Biochemist: The target is a bacterial cyclase: MPYVLVRHKVTNYASWKTVFDQDGATRQANGSQGGRLFRNAQDPNEVVILLEWSDLEKARQFTQSQDLRETMRKAGVLDIPDIYFLEELEQVAM

The starting minibinder is: NNHLSSAEKVAEVIKKYKEIFKKIAEKSGNPLPKEFYREFMENPENITIDALKKFRKKIKKQMNKEKDAALYSAFLKMDYAILAFIEELEEAMQ

Predicted complex (target, then binder):
Amino acid sequence: MPYVLVRHKVTNYASWKTVFDQDGATRQANGSQGGRLFRNAQDPNEVVILLEWSDLEKARQFTQSQDLRETMRKAGVLDIPDIYFLEELEQVAM
Amino acid sequence: NNHLSSAEKVAEVIKKYKEIFKKIAEKSGNPLPKEFYREFMENPENITIDALKKFRKKIKKQMNKEKDAALYSAFLKMDYAILAFIEELEEAMQ
């Protein structure tokens, strides 16, 4: 199962979250299966997003798209995003 | 109206992005990020919006062929960085 991990800084978390949520249907239409949203405990405007994807090529096409770039600008993404394409190896026992 | 000329604003943008592109070129196992750094950051007289857009198309073409996840992530970050550079240059030129 492919995953995409995204890290970026935002101007305002609440404003960013509104745009992120509004884009949810677009992500789902492009193959996103949902995921988890995190925030840096030491920087409340640095977000980390882990999304599961139906296939790697759809994830690559979406993350390089002009539409996502415009959505990130509208949402107030400040820095150059880090975007990683991951595969799950195993769940690690406690 | 601020006290920096358009030329001084452009120089500040180039200085900012030189550090960003240096880091990208240092981490890359592919020649394109190093080629970009040499062509533009080491030769700032070559910097034009049209030349940057042309190089961005070269990156996108390579991304469409790239199967290595680490290289794809690096090209994706470079593409986002070049677009951000273009946008800040355009703003500085106004």

All structures and binding outcomes here come from computation, not experiment.

The first step is K to W at position 67, where the binder's loop lysine grazes target R60. Could that give a tighter hold?

Structural biologist: No, a looser hold is predicted. Tryptophan also only brushes R60, so the contacts don't explain the loss.

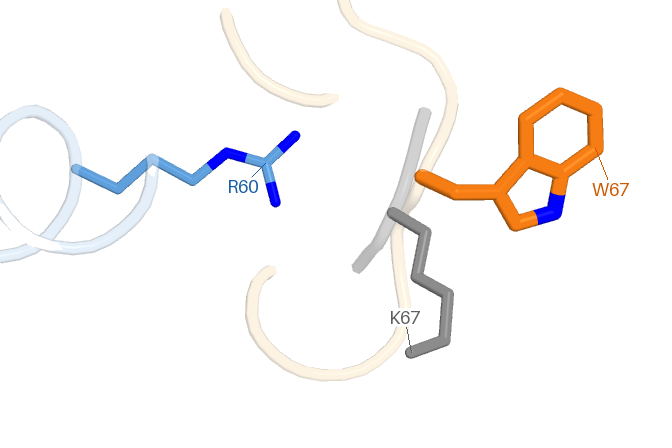
K to W at position 67 near target R60, with the old side chain gray, the new one orange and target residues blue. Dashes in these pictures mark polar contacts in a single prediction; only those that persist from model to model count as bonds in the text.

Biochemist: Next is L to Y at position 76, in the binder's helix 4. The leucine nestles against target T63, Q64, I83 and F85. Stronger or weaker?

Structural biologist: Much weaker, by prediction. Tyrosine hydrogen-bonds to the T63 backbone but loses F85. Binder Y80 gains target I80 while losing its own T63 bond and I83 contact, so the larger ring probably displaces its neighbor.

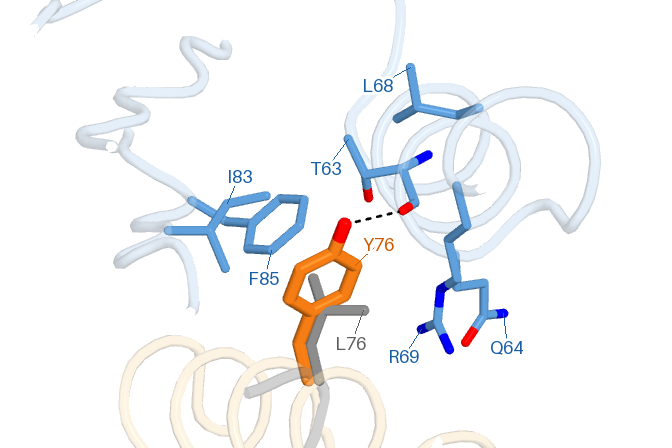
L to Y at position 76, with target T63, Q64, I83 and F85.

Biochemist: I need something at least as good as the baseline. Does A to S at position 69, where helix 4 skims target R60 and F85, clear that bar?

Structural biologist: Yes, and it is predicted to surpass it. Serine hydrogen-bonds to R60, probably helping because its hydroxyl offers a partner with little added bulk. This becomes the baseline.

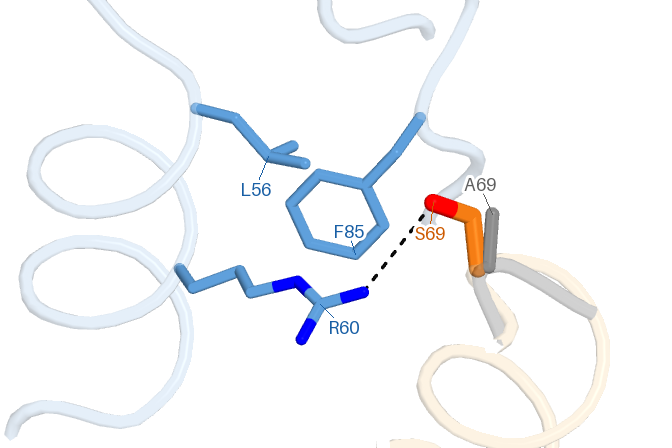
A to S at position 69, with target L56, R60 and F85.

Biochemist: Suppose we swap N to Q at position 64, where the binder's helix 3 lightly touches target Q64. An upgrade?

Structural biologist: More of a wash in the predictions, so it isn't kept. Glutamine finds no lasting contact, and target Q64 loses its packing with binder M63 and its hydrogen bond with binder Y72, apparently at little cost.

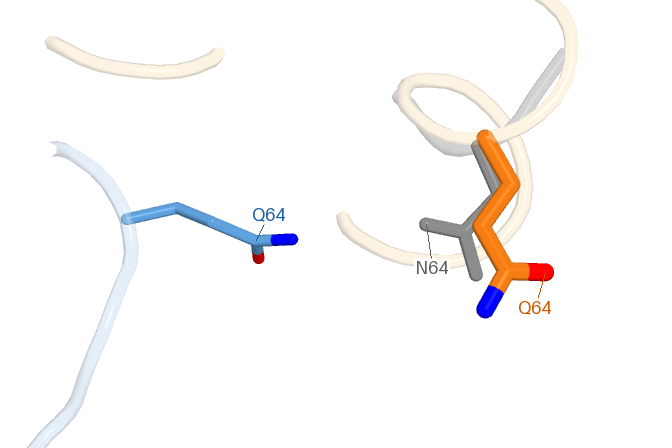
N to Q at binder position 64, with target Q64.

Biochemist: Binder Y72, in helix 4, rests against target R60 and F85 and hydrogen-bonds to target Q64 and the R60 backbone. Could Y to D at position 72 tighten the hold?

Structural biologist: No, the modelled hold is far looser. Aspartate still touches R60 and F85 and forms a salt bridge with R60, but binder S69 and the backbones of E66 and K67 lose their bonds to that arginine. A charge pair seemingly cannot replace the ring's support for this network.

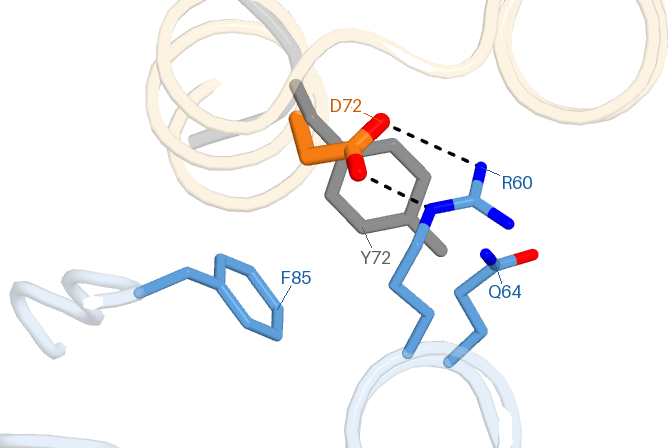
Y to D at position 72, with target R60, Q64 and F85.

Biochemist: Then take Y to F at position 72, starting from those same contacts. Stronger or weaker?

Structural biologist: Neither; predicted binding is about equal, and tyrosine stays. Phenylalanine gives up the hydrogen bonds but still lies against target R60 and F85, suggesting that the ring matters more than the hydroxyl.

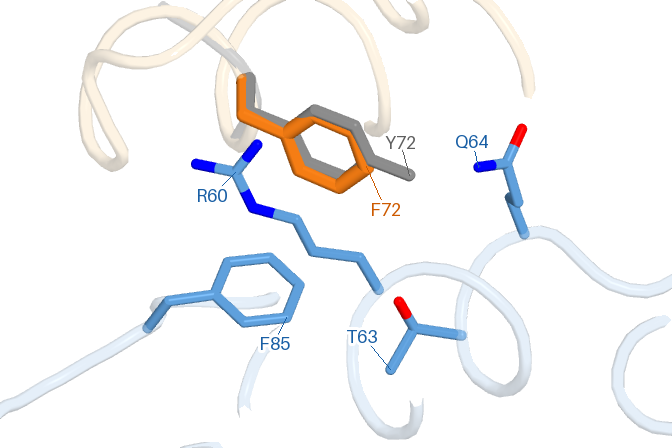
Y to F at position 72, with target R60, Q64 and F85.

Biochemist: L to V at position 76 shortens the side chain touching target T63, Q64, I83 and F85. Does it at least match the baseline?

Structural biologist: No, it is predicted to fall far short. Valine keeps only I83 and F85, and binder E66, S69 and Y72 lose hydrogen bonds to target R60. Since tyrosine also fares badly, this site probably needs leucine's particular size and shape.

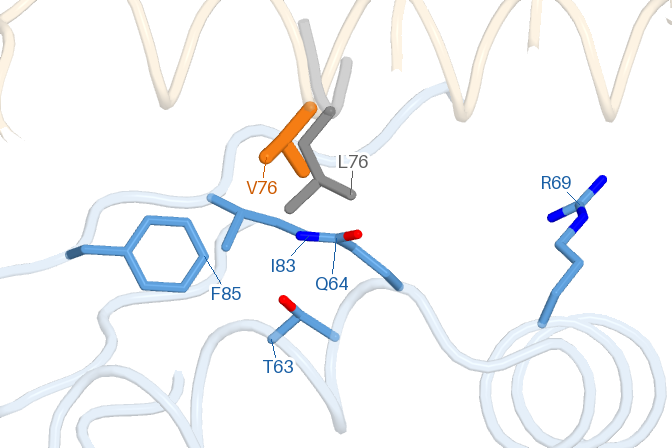
L to V at position 76, with target T63, Q64, I83 and F85.

Biochemist: Binder M63, in helix 3, leans on target Q64. Would M to S at position 63 be an upgrade?

Structural biologist: No, a large predicted downgrade. Serine makes no stable contact, and binder E66, K67 and Y72 lose hydrogen bonds to target R60. Methionine's long nonpolar side chain may brace the neighboring loop.

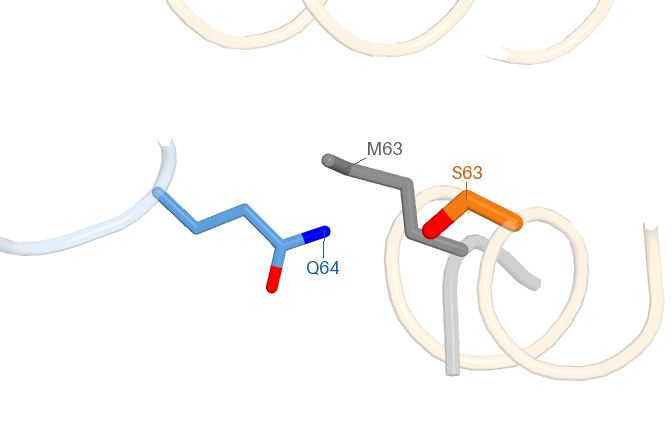
M to S at position 63, with target Q64.

Biochemist: Binder P33, in helix 2, has no persistent contact with the target. Could P to I at position 33 tighten the hold?

Structural biologist: Yes, the computed hold is tighter, and this mutation joins S69 in the baseline. Isoleucine doesn't engage the target either, so contacts offer no explanation. Replacing proline, which lacks a backbone amide hydrogen, might steady the helix.

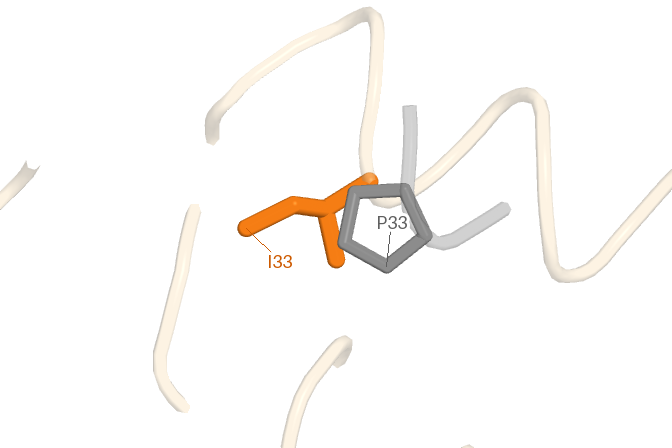
P to I at position 33, with no target residue close enough to draw.

Biochemist: On this baseline, Y to F at position 72 again alters the ring that touches target R60, Q64 and F85. Stronger or weaker?

Structural biologist: Neither, the predictions say, so tyrosine remains. Packing against R60 and F85 survives, and the lost hydrogen bonds again look dispensable.

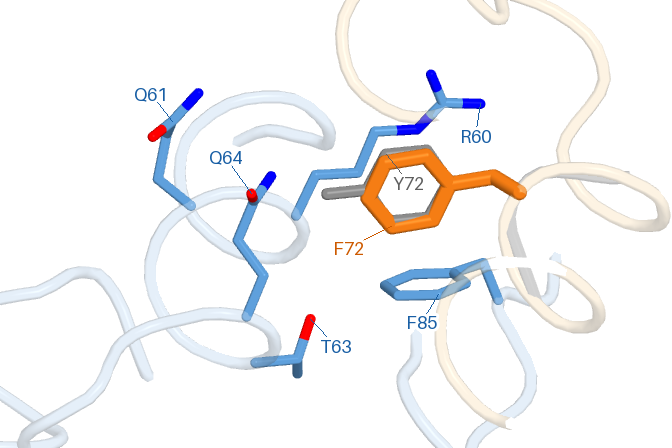
Y to F at position 72, with target R60, Q61, T63, Q64 and F85.

Biochemist: D to Q at position 68 changes a binder loop residue that just brushes target R60. Is that at least as good as the baseline?

Structural biologist: No, its predicted binding falls short. Glutamine holds no contact, and binder E66 and S69 lose their bonds to R60. Aspartate may shape the loop, or its negative charge may help position the arginine.

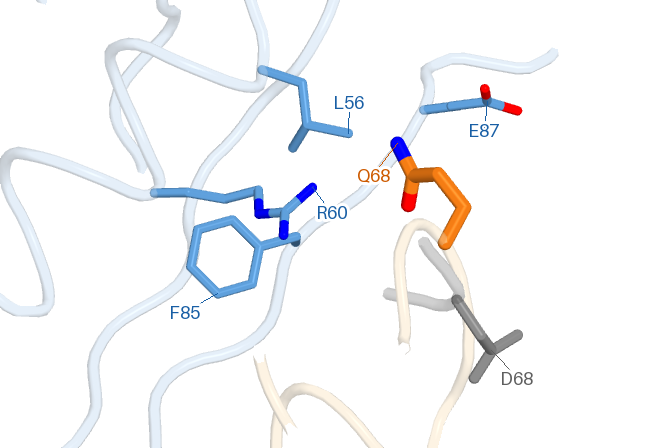
D to Q at position 68, with target L56, R60, F85 and E87.

Biochemist: Suppose we make A to V at position 84, where helix 4 grazes target R69 and I80. An upgrade?

Structural biologist: No, a computed downgrade. Valine only skims I80, while binder Y80 gains contact with I80 and loses its bond to target T63 and its packing on target I83. The branched side chain probably nudges that tyrosine aside.

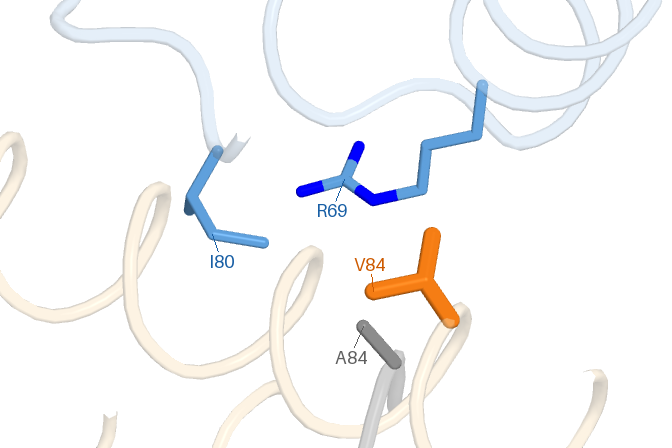
A to V at position 84, with target R69 and I80.

Biochemist: In the current baseline, binder N64 hydrogen-bonds to target Q64. Could N to Q at position 64 give a tighter hold now?

Structural biologist: No, the expected hold stays similar, and asparagine stays. That bond disappears, as does the one from binder Y72 to target Q64, so neither seems essential.

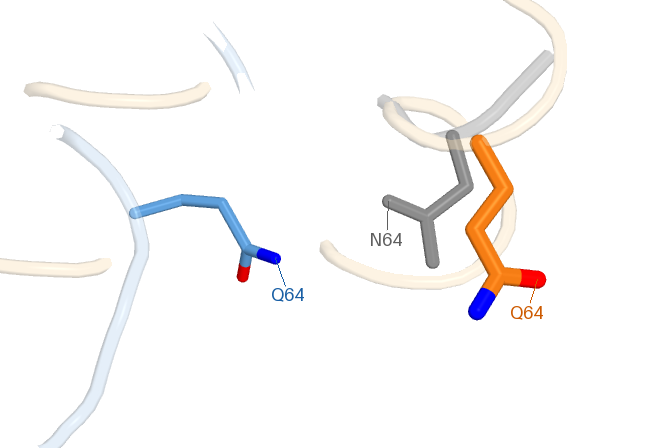
N to Q at binder position 64, beside target Q64.

Biochemist: A to S at position 84 revisits the alanine that brushes target R69 and I80. Stronger or weaker?

Structural biologist: About equal as modelled, so alanine is retained. Serine keeps both light touches and, unlike valine, appears small enough to leave binder Y80 undisturbed.

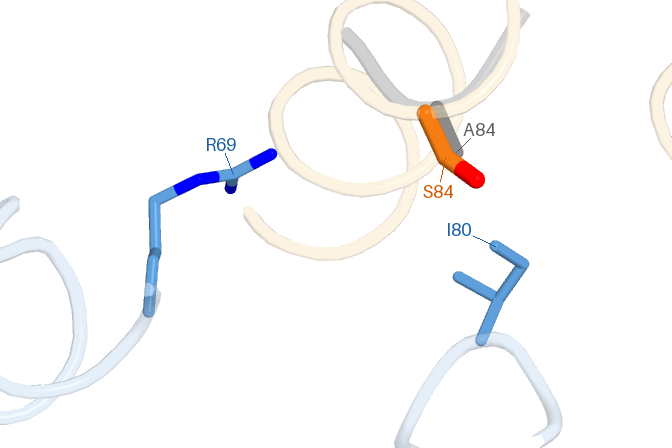
A to S at position 84, with target R69 and I80.

Biochemist: Binder A81, in helix 4, sits against target I80. Does A to L at position 81 measure up to the baseline?

Structural biologist: No, it falls far short in the predictions. The binder can't be placed reliably, so its new contacts are unknown. Leucine may simply be too large for so close an approach.

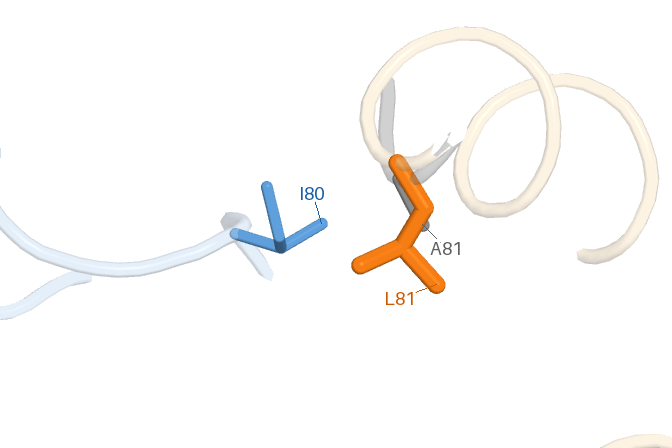
A to L at position 81, with target I80.

Biochemist: Farther along that helix, binder E87 forms a salt bridge with target R73. Would E to D at position 87 be an upgrade?

Structural biologist: No, a predicted wash, and it isn't carried forward. Aspartate pairs with both target R69 and R73, suggesting that either acidic side chain suits this positive patch.

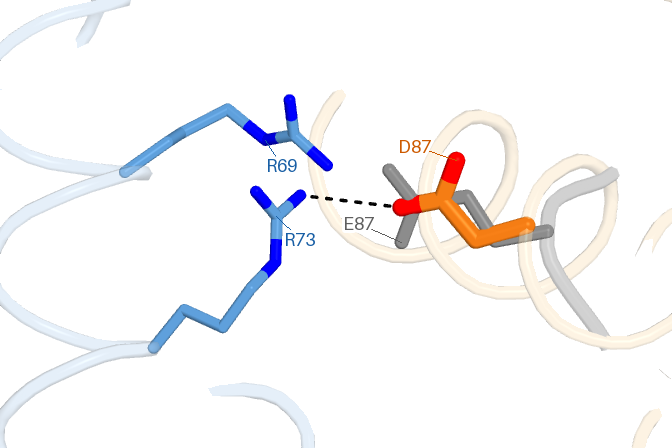
E to D at position 87, with target R69 and R73.

Biochemist: The binder's loop residue E66 hydrogen-bonds through its backbone to target R60. Could E to I at position 66 tighten the hold?

Structural biologist: No, the modelled hold is similar, so the baseline stands. Isoleucine keeps the bond, presumably because it needs only the backbone. Binder K60 gains a hydrogen bond to the backbone of target Q64, without evident benefit.

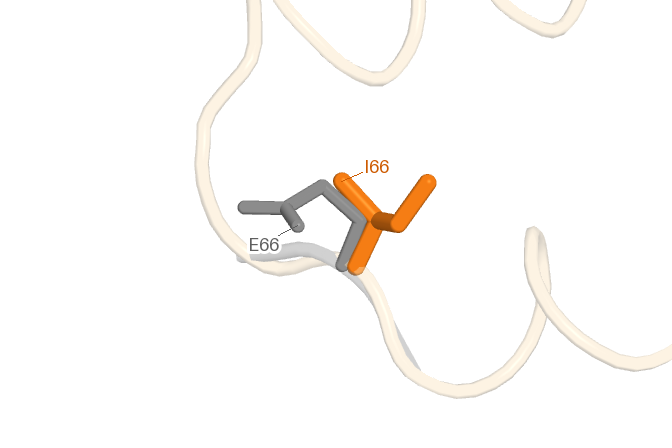
E to I at position 66, with no target residue close enough to draw.

Biochemist: Which design is best overall?

Structural biologist: The one combining A to S at position 69 with P to I at position 33. It has a confidently modelled interface and is predicted to bind better than the start: NNHLSSAEKVAEVIKKYKEIFKKIAEKSGNPLIKEFYREFMENPENITIDALKKFRKKIKKQMNKEKDSALYSAFLKMDYAILAFIEELEEAMQ

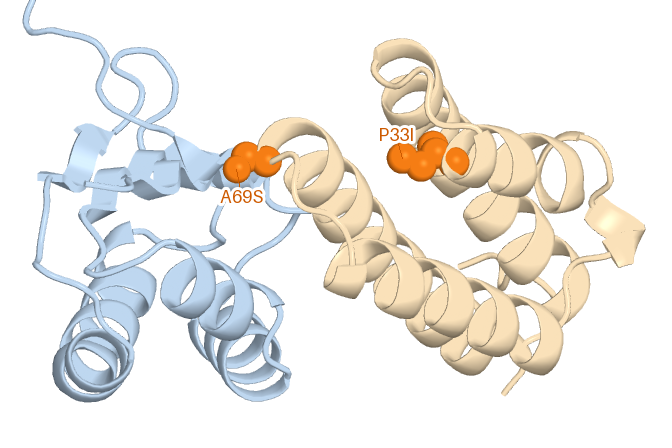
The final complex, with the target pale blue, the binder pale orange and the mutated side chains, I33 and S69, as orange spheres.

Biochemist: So what does this target want from a binder?

Structural biologist: The predictions favor an interface carried by helix 4. It takes leucine at 76 against target T63, Q64, I83 and F85, and an aromatic ring at 72 against target R60 and F85. Binder Y80 lies against target R69, M72, P81 and I83, and binder K77 pairs with target D82, though neither is tested directly.

Around target R60, they favor serine at binder position 69 and backbone hydrogen bonds from the preceding loop, apparently supported by binder M63 and D68. Binder positions 81 and 84 do best small, 87 accepts either acid, and 33, away from the interface, prefers isoleucine to proline.

They argue against tyrosine or valine at 76, aspartate at 72, serine at 63, tryptophan at 67, glutamine at 68, and bulky side chains facing target I80.